Client: What is the target, and where does the binder sit?

Consultant: It is an HTH rpiR-type domain-containing protein from Enterococcus, possibly just one domain of it. The binder, a nanobody, is modelled against a patch of helices and loops that mixes hydrophobic, polar and charged side chains.

Client: Here is the target sequence: MIFQQLEDITKFTFQEQAIAQFITEHPDRLIDLSAKDLANKSFTSPATVVRFCKKLGFKGYPDFQLKYVKEYTKKYERKNLLLSPDLSSIEVSSYVSAVYADTIQETKDLLNKDTLNRVINLLCHAPKIDFYASDINFPRVQSACLKLNNLNIHAQAFNSLNEFYISSSGAANAISFVISHSGKNQTMIDIAYKLRKSNRKTIAITSFLEKDLSLVCNESFYLYFSSNESFSAIQYGLSLEYILDTIYSCLVLKKSK

And the starting nanobody: EVQLVESGGGVVQPGGSLRLSCAASGFTFSKNKMYWYRQAAGIERELIASIWPDGFTVLVDSVKGRFTISRDNSENTMYLQMNSLRAEDTGLYYCAKTGSEWGSWSGGVDSEYYWGQGTLVTVSS

The predicted pose of the binder on its target:
């Protein structure tokens, strides 16, 4: 979460970028630095450091520092395993286990409860649920459809634009998910646009950092992954599964009542 | 061959208005989604608005209600009307398009962007 916020430099001033750059280039130093120390090292002021922390959603520098150190320690442990080129197969399996645990926790922290509640309410009243996804994401939404079908919920997956279907009366009351982990798949963005032009309710499952898809959709869920890591496909794949299984499980409970 | 030329930037007081234009050539403008991006000093470009061929628009929350994006397909021109300008709106404004084609089975492949040169907007008291 914090590391992803630091990577999104488009929201920072010159001085804030200097702070973010120092932290990124010296990830182990923050544990021992005061706000004054960080300001000196980044050539800014303590007031600028406090405002930077508040801009990122923290109460101040001590709050930011504590949560950063927690995240850094977790990432450093994982990265230390990756930095050993002679890892055994069992050590690789331990690394994957750590990636899974981290990905689940981080995806959970990105879940907005009000968004989840609104989406579940929409799905409970929908005659059907449509999923649009491509490539590696498509099999995952097909699996979600099978789970929903076993609850007698009409669910269908598409891996391409089908303008006839989107315009048809058969699609008229569907709640539609559009999945792009990068947020840059133009086919998925165009599908979301066509759905919105047809007054369909649309839900994105996408990157927090890329606004193009989420701006077109009515609601958004966010995937956790790091684009600069070798295992990003494991992360966004598991993150997607977690979101889909959370939705499925909510619908199981709604049907039991 | 794709050319995007922005114009209409300038210096304006807070609360003022400007109208930006993007003249496009080298592609079929009427079939392309178009974007406005903004770059403040020391940060990367940020998306602020986009417009589809049929006039459907989206804008980021920070400019909703103040900015309007429009297009004239007969003139191959996109516009950004900026009202109630604030100091935070200062920056280089770029028009953009992607090279992606509709209907492709392209998953995970990120589109390259084509950029204009930018037009400077300065909002100063």
């Amino acid at each position: 979460m914090i590391f992803q916020q630091l990577e999104d430099i488009t929201k920072f001033t010159f001085q804030e970028q200097a702070i973010a750059q120092f932290i990124t280039e010296h990830p182990d130093r923050l544990i021992d630095l005061s706000a004054k120390d960080l300001a000196n090292k980044s050539f800014t002021s303590p007031a600028t450091v406090v405002r930077f922390c508040k801009k990122l959603g923290f109460k101040g520098y001590p709050d930011f520092q504590l949560k950063y150190v927690k995240e850094y320690t977790k990432k450093y442990e994982r990265k230390n395993l990756l930095l050993s080129p002679d890892l055994s197969s069992i050590e690789v399996s331990s690394y994957v286990s750590a990636v899974y645990a981290d990905t689940i926790q981080e995806t959970k922290d990105l879940l907005n409860k009000d968004t989840l509640n609104r989406v579940i309410n929409l799905l409970c009243h929908a005659p059907k649920i449509d999923f649009y996804a491509s490539d590696i994401n498509f099999p995952r939404v097909q699996s979600a459809c099978l789970k929903l079908n076993n609850l007698n919920i009409h669910a269908q997956a598409f891996n391409s634009l089908n303008e006839f279907y989107i315009s048809s009366s058969g699609a008229a009351n569907a709640i539609s998910f559009v999945i792009s982990h990068s947020g840059k798949n133009q086919t998925m963005i165009d599908i979301a646009y066509k759905l919105r032009k047809s007054n369909r309710k649309t839900i994105a499952i996408t990157s927090f950092l890329e606004k193009d898809l989420s701006l077109v959709c009515n609601e958004s869920f966010y995937l956790y992954f790091s684009s600069n890591e070798s295992f990003s496909a494991i992360q966004y794949g598991l993150s997607l599964e977690y979101i889909l299984d959370t939705i499925y499980s909510c619908l199981v409970l709604k049907k039991s009542k | 061959e794709v050319q995007l030329v922005e114009s209409g930037g300038g210096v304006v007081q807070p609360g003022g208005s400007l109208r930006l234009s993007c003249a496009a050539s080298g592609f079929t403008f009427s079939k392309n989604k178009m974007y406005w991006y903004r770059q403040a000093a020391g940060i990367e470009r940020e998306l602020i608005a986009s417009i589809w061929p049929d006039g459907f628009t989206v804008l980021v929350d920070s400019v909703k209600g103040r900015f309007t994006i429009s297009r004239d397909n007969s003139e191959n021109t996109m516009y950004l009307q900026m009202n109630s300008l604030r100091a935070e709106d200062t920056g280089l404004y770029y028009c953009a398009k992607t090279g992606s084609e509709w209907g492709s089975w392209s998953g995970g492949v990120d589109s390259e962007y084509y950029w204009g040169q930018g037009t400077l907007v300065t909002v100063s008291s």

Numbering runs sequentially along each chain, without an antibody scheme.

Consultant: All structures and effects on binding here are computed, reflecting how a structure prediction model rates the interface rather than any measurement.

Client: The first mutant changes the binder's Asp54 to Phe and Val58 to Trp, both in CDR2. Asp54 hydrogen-bonds to target Tyr193 and forms a salt bridge with Lys197, while Val58 rests against target Leu215 and Val216. What happens?

Consultant: Predicted affinity decreases sharply, and no reliable binding pose emerges. Lost polar bonds or added bulk could be responsible, but the changes come together. The starting design remains the reference, meaning the best so far.

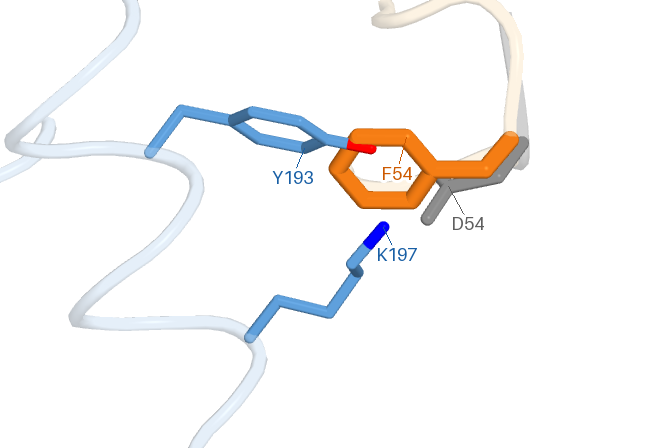
Asp54 to Phe is overlaid on the reference pose near target Tyr193 and Lys197, with the old side chain gray, the new one orange and target residues blue. Throughout, dashed lines are the polar contacts of just the one model drawn; the text goes by what most predictions agree on, which may be fewer bonds.

Client: What about Val58 to Tyr alone, beside target Leu215 and Val216?

Consultant: It comes out far behind in the prediction, and the nanobody cannot be placed with confidence. This hydrophobic spot probably lacks room for an aromatic ring.

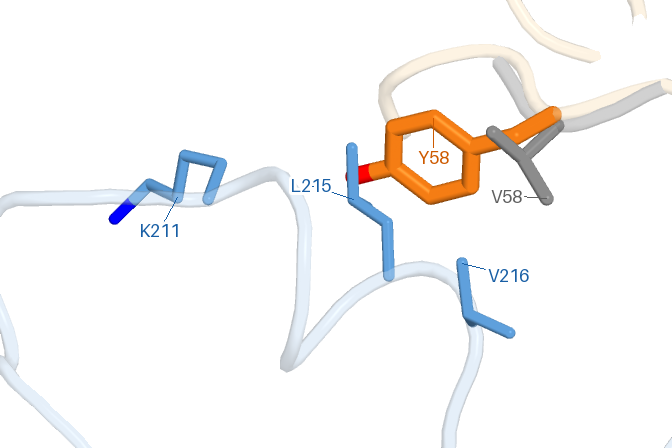
Val58 to Tyr is overlaid on the reference pose near target Lys211, Leu215 and Val216.

Client: And Val109 to Met, in CDR3? The valine has no consistent contact with the target.

Consultant: Predicted affinity is essentially unchanged, so valine stays. Methionine only grazes target Lys184 and Asn185, apparently too lightly to matter.

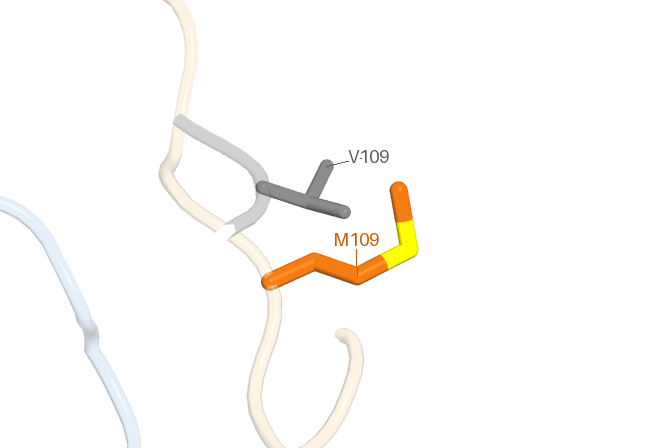
Val109 to Met is shown with no target residue close enough to draw.

Client: Suppose Trp52 to Tyr comes with Trp105 to Tyr. Trp52, in CDR2, lies against target Tyr193 and Val216, and Trp105, in CDR3, against target Ser160.

Consultant: The calculation puts this mutant about level with the reference, and neither change is kept. Tyr52 retains only target Tyr193, Tyr105 meets target Leu161 and Thr187, and the binder's Gly108 backbone gains a hydrogen bond to target Asn185. Gains and losses may cancel.

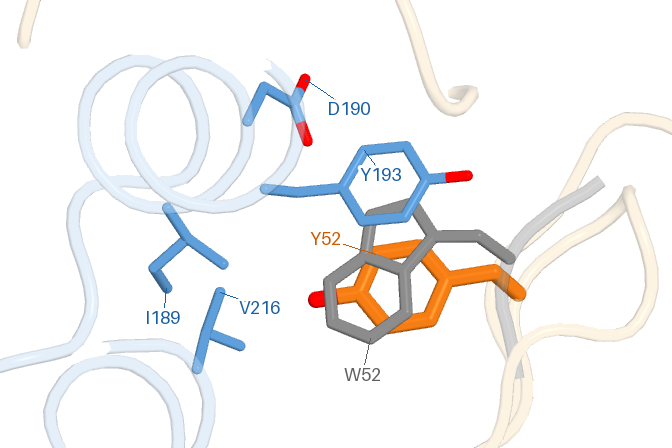
Trp52 to Tyr is shown with target Ile189, Asp190, Tyr193 and Val216.

Client: How does Trp102 to Val fare? This CDR3 tryptophan leans on target Asp190.

Consultant: Predicted affinity increases, and this mutant becomes the reference. Valine just brushes target Asp190 and Tyr193, while binder Thr98 gains contact with target Gln186. Removing a bulky ring beside a charged residue may let the loop settle better.

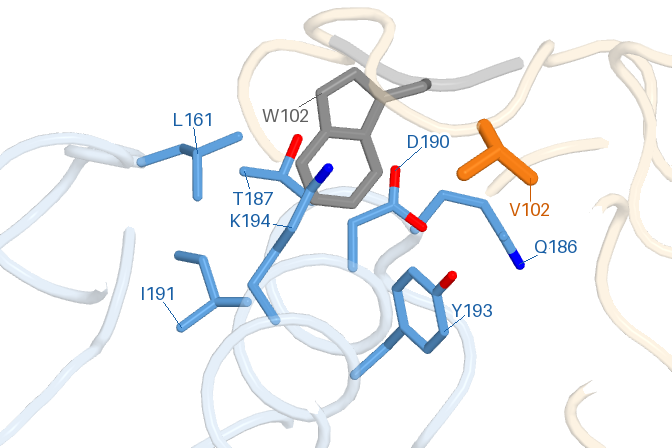
Trp102 to Val is shown amid target residues including Gln186, Asp190 and Tyr193.

Client: With Val102 in place, what does Trp52 to Tyr do alone? Here the tryptophan touches target Ile189, Asp190 and Tyr193.

Consultant: It is expected to hurt, so tryptophan stays. Tyr52 reaches only target Tyr193. Binder Val102 also settles against that residue, but binder Val60 loses target Leu215. The smaller ring probably covers too little of this surface, a cost that the accompanying change may have masked in the earlier pair.

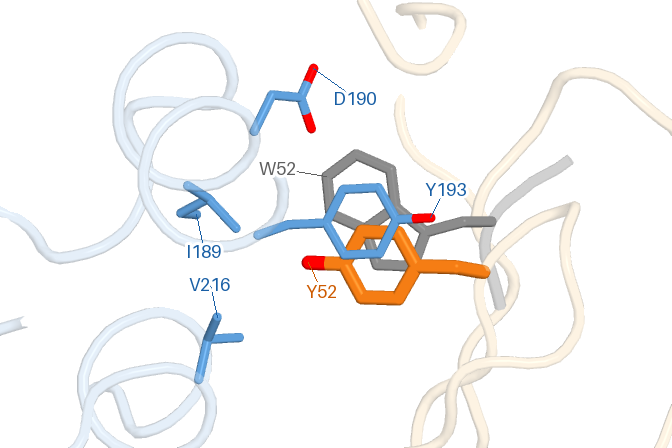
Trp52 to Tyr appears beside target Ile189, Asp190, Tyr193 and Val216.

Client: What about Gly108 to Asn, in CDR3? The glycine's backbone hydrogen-bonds to target Asn185.

Consultant: The prediction hardly moves, and glycine is retained. Asparagine lies against target Ser134 instead, perhaps trading one modest contact for another.

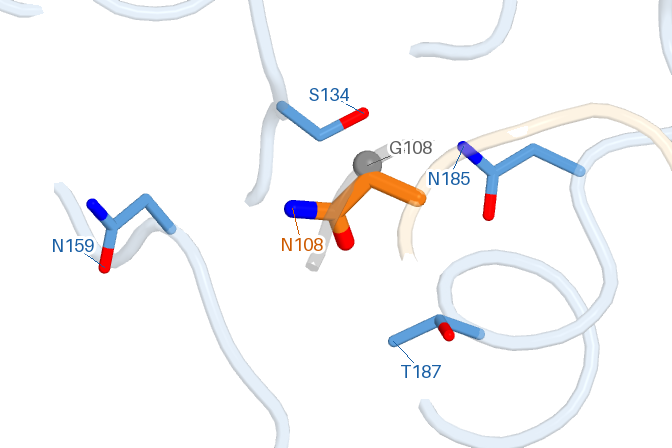
Gly108 to Asn is shown with target Ser134, Asn159, Asn185 and Thr187.

Client: And Ser106 to Gln, in the same loop? The serine's backbone hydrogen-bonds to target Thr187.

Consultant: Predicted affinity stays about the same, and the reference stands. Glutamine only skims Thr187, and the binder's framework Leu47 loses contact with target Lys211. The contacts don't explain why these losses cost so little.

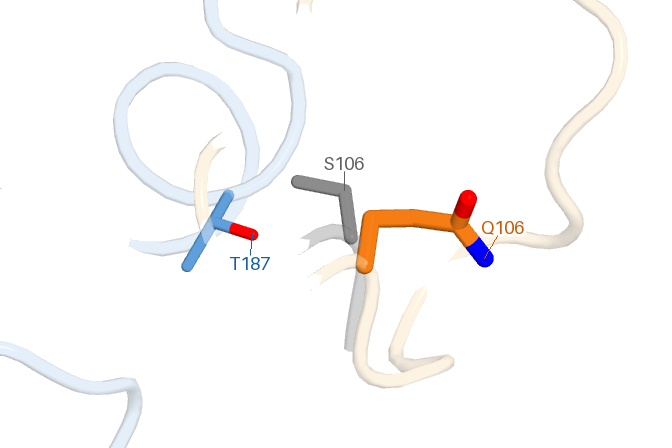
Ser106 to Gln is shown near target Thr187, with the old binder overlaid on the new pose.

Client: What does Val58 to Leu do, where valine meets target Leu215 and Val216?

Consultant: It is disfavored by the calculation and dropped. Leucine touches the same residues. Elsewhere, binder Ser111 gains a backbone hydrogen bond with target Lys184, while binder Thr98 loses target Gln186. Even a little extra bulk may shift the nanobody, which would fit the larger penalty with tyrosine.

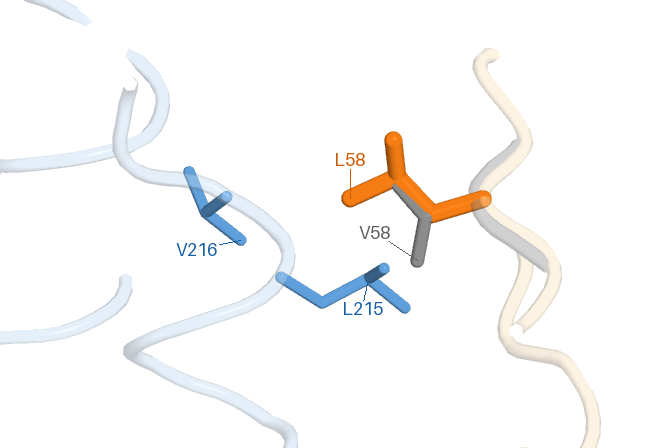
Val58 to Leu is shown near target Leu215 and Val216, with the old binder overlaid on the new pose.

Client: Consider Thr57 to Ala in CDR2 together with Gly99 to Glu in CDR3. Neither original residue makes a lasting contact with the target.

Consultant: The pair comes out ahead in the prediction, and both changes enter the reference. Neither new residue engages the target consistently, so contacts don't explain the gain, and neither change can be credited alone.

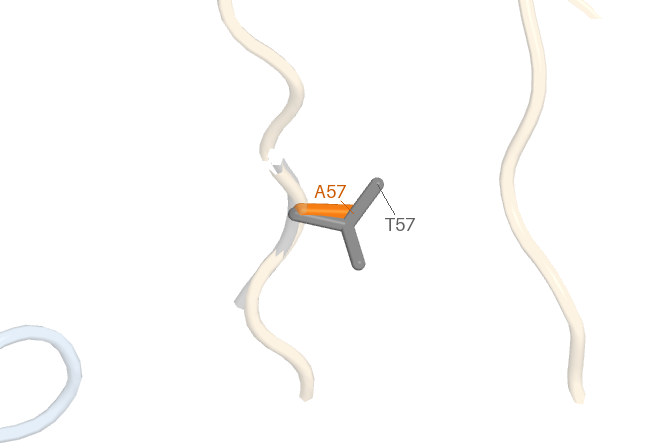
Thr57 to Ala is shown with the old binder overlaid on the new pose and no target residue near enough to draw.

Client: How about Trp52 to Ile? In this reference, the tryptophan rests on target Tyr193 and Val216.

Consultant: Predicted affinity decreases steeply, leaving no dependable pose, and the change is discarded. Hydrophobic character alone seems insufficient without the broad, flat ring.

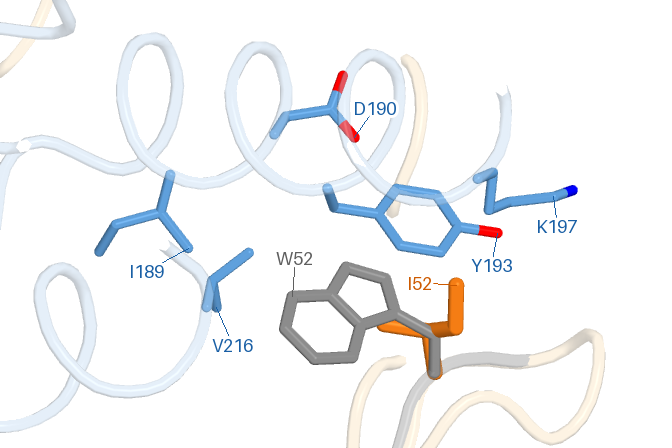
Trp52 to Ile is overlaid on the reference pose near target Ile189, Tyr193, Lys197 and Val216.

Client: And Trp52 to Asn, starting from those same contacts?

Consultant: The calculation strongly disfavors it, so Trp52 remains. The binding geometry is again uncertain. A small polar amide presumably cannot cover this largely hydrophobic patch.

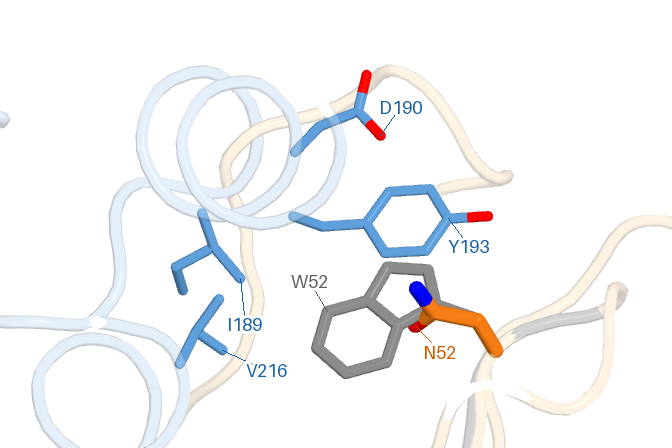
Trp52 to Asn is overlaid on the reference pose near target Ile189, Asp190, Tyr193 and Val216.

Client: What happens with Ser100 to Tyr? This CDR3 serine has no regular partner on the target.

Consultant: The change is expected to help and joins the reference. Tyrosine lies against target Gln186, Thr187 and Asp190, and hydrogen-bonds to Asp190. Binder Leu47 also gains contact with target Leu215, and binder Phe56 with target Lys197. The ring likely fills unused space, while its hydroxyl suits the polar surroundings.

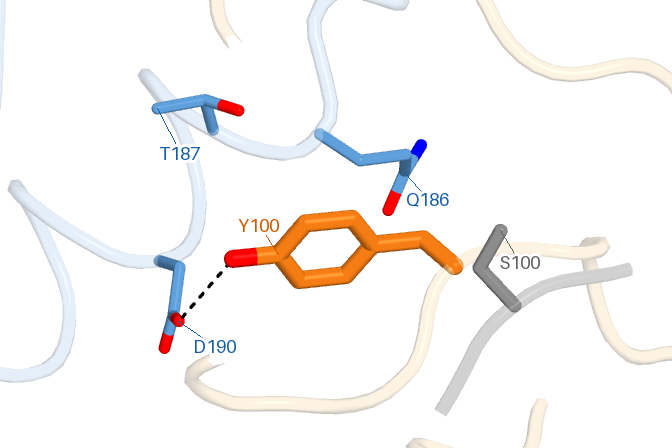
Ser100 to Tyr is shown with target Gln186, Thr187 and Asp190.

Client: What about Lys33 to Asn, in CDR1? The lysine forms a salt bridge with target Asp212.

Consultant: This mutant comes out far behind in the prediction, so lysine stays. Asparagine scarcely reaches target Gln186, and the salt bridge disappears. Binder Tyr35 also loses its hydrogen bond and packing with Asp212, and binder Phe56 loses target Lys197. New contacts from binder Val58, Trp105 and Ser106 to target Val216, Asn159 and Asn185, respectively, don't compensate. The long, positive lysine probably anchors this region.

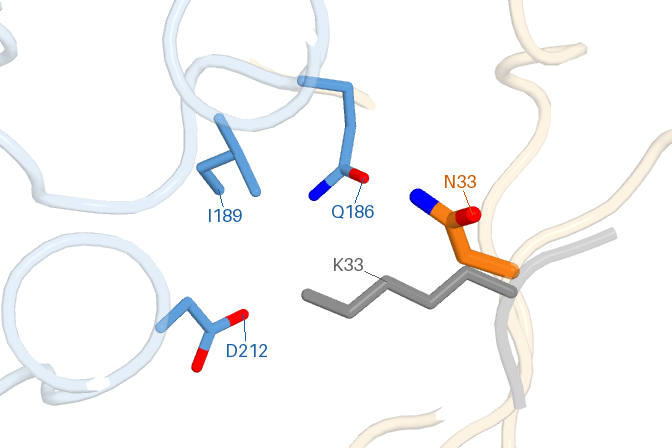
Lys33 to Asn is shown with target Gln186, Ile189 and Asp212.

Client: And Trp105 to Tyr by itself? The tryptophan now touches target Leu161 and Asp190.

Consultant: Predicted affinity holds roughly steady, and the reference is unchanged. Tyrosine keeps Leu161 but gives up Asp190, suggesting that either aromatic ring serves here.

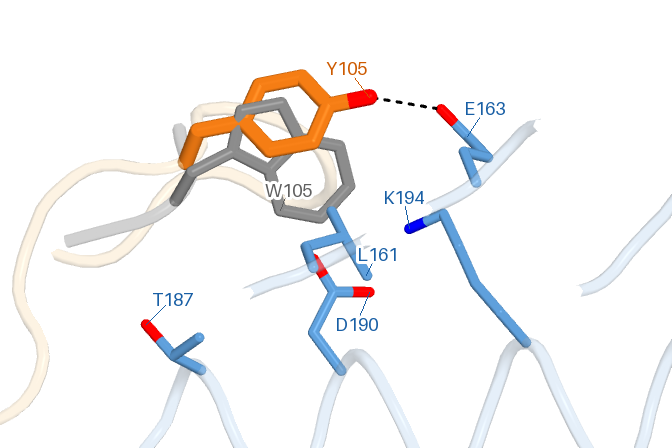
Trp105 to Tyr is shown among target residues including Leu161, Thr187 and Asp190.

Client: Which design is best overall?

Consultant: The one carrying Trp102 to Val, Thr57 to Ala, Gly99 to Glu and Ser100 to Tyr. It comes out far ahead of the start in the prediction, with a confidently modelled interface.

Its sequence is: EVQLVESGGGVVQPGGSLRLSCAASGFTFSKNKMYWYRQAAGIERELIASIWPDGFAVLVDSVKGRFTISRDNSENTMYLQMNSLRAEDTGLYYCAKTEYEVGSWSGGVDSEYYWGQGTLVTVSS

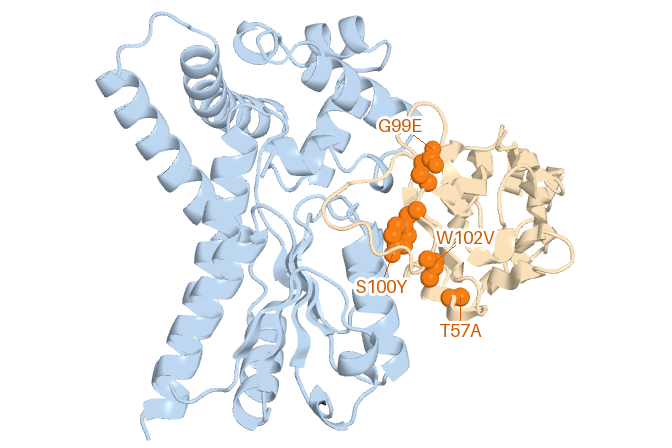
The whole final complex shows the target in pale blue and the binder in pale orange, with side chains that differ from the start as orange spheres.

Client: So what does this target want from a binder?

Consultant: The predictions favor a long, positive Lys33 facing target Asp212, a broad Trp52 over target Ile189, Tyr193 and Val216, and a compact, hydrophobic Val58 against target Leu215. In the model, binder Tyr35 reinforces the Asp212 contact, and binder Asp54 and Phe56 engage target Tyr193 and Lys197, though no mutant isolates their contributions.

In CDR3, the predictions favor tyrosine at 100, bonding to target Asp190, and valine over tryptophan at 102, while 105 accepts tryptophan or tyrosine. Binder Ala57 and Glu99 are supported only as a pair. What the predictions advise against is shrinking the ring at 52, adding bulk at 58, or giving up the salt bridge at 33.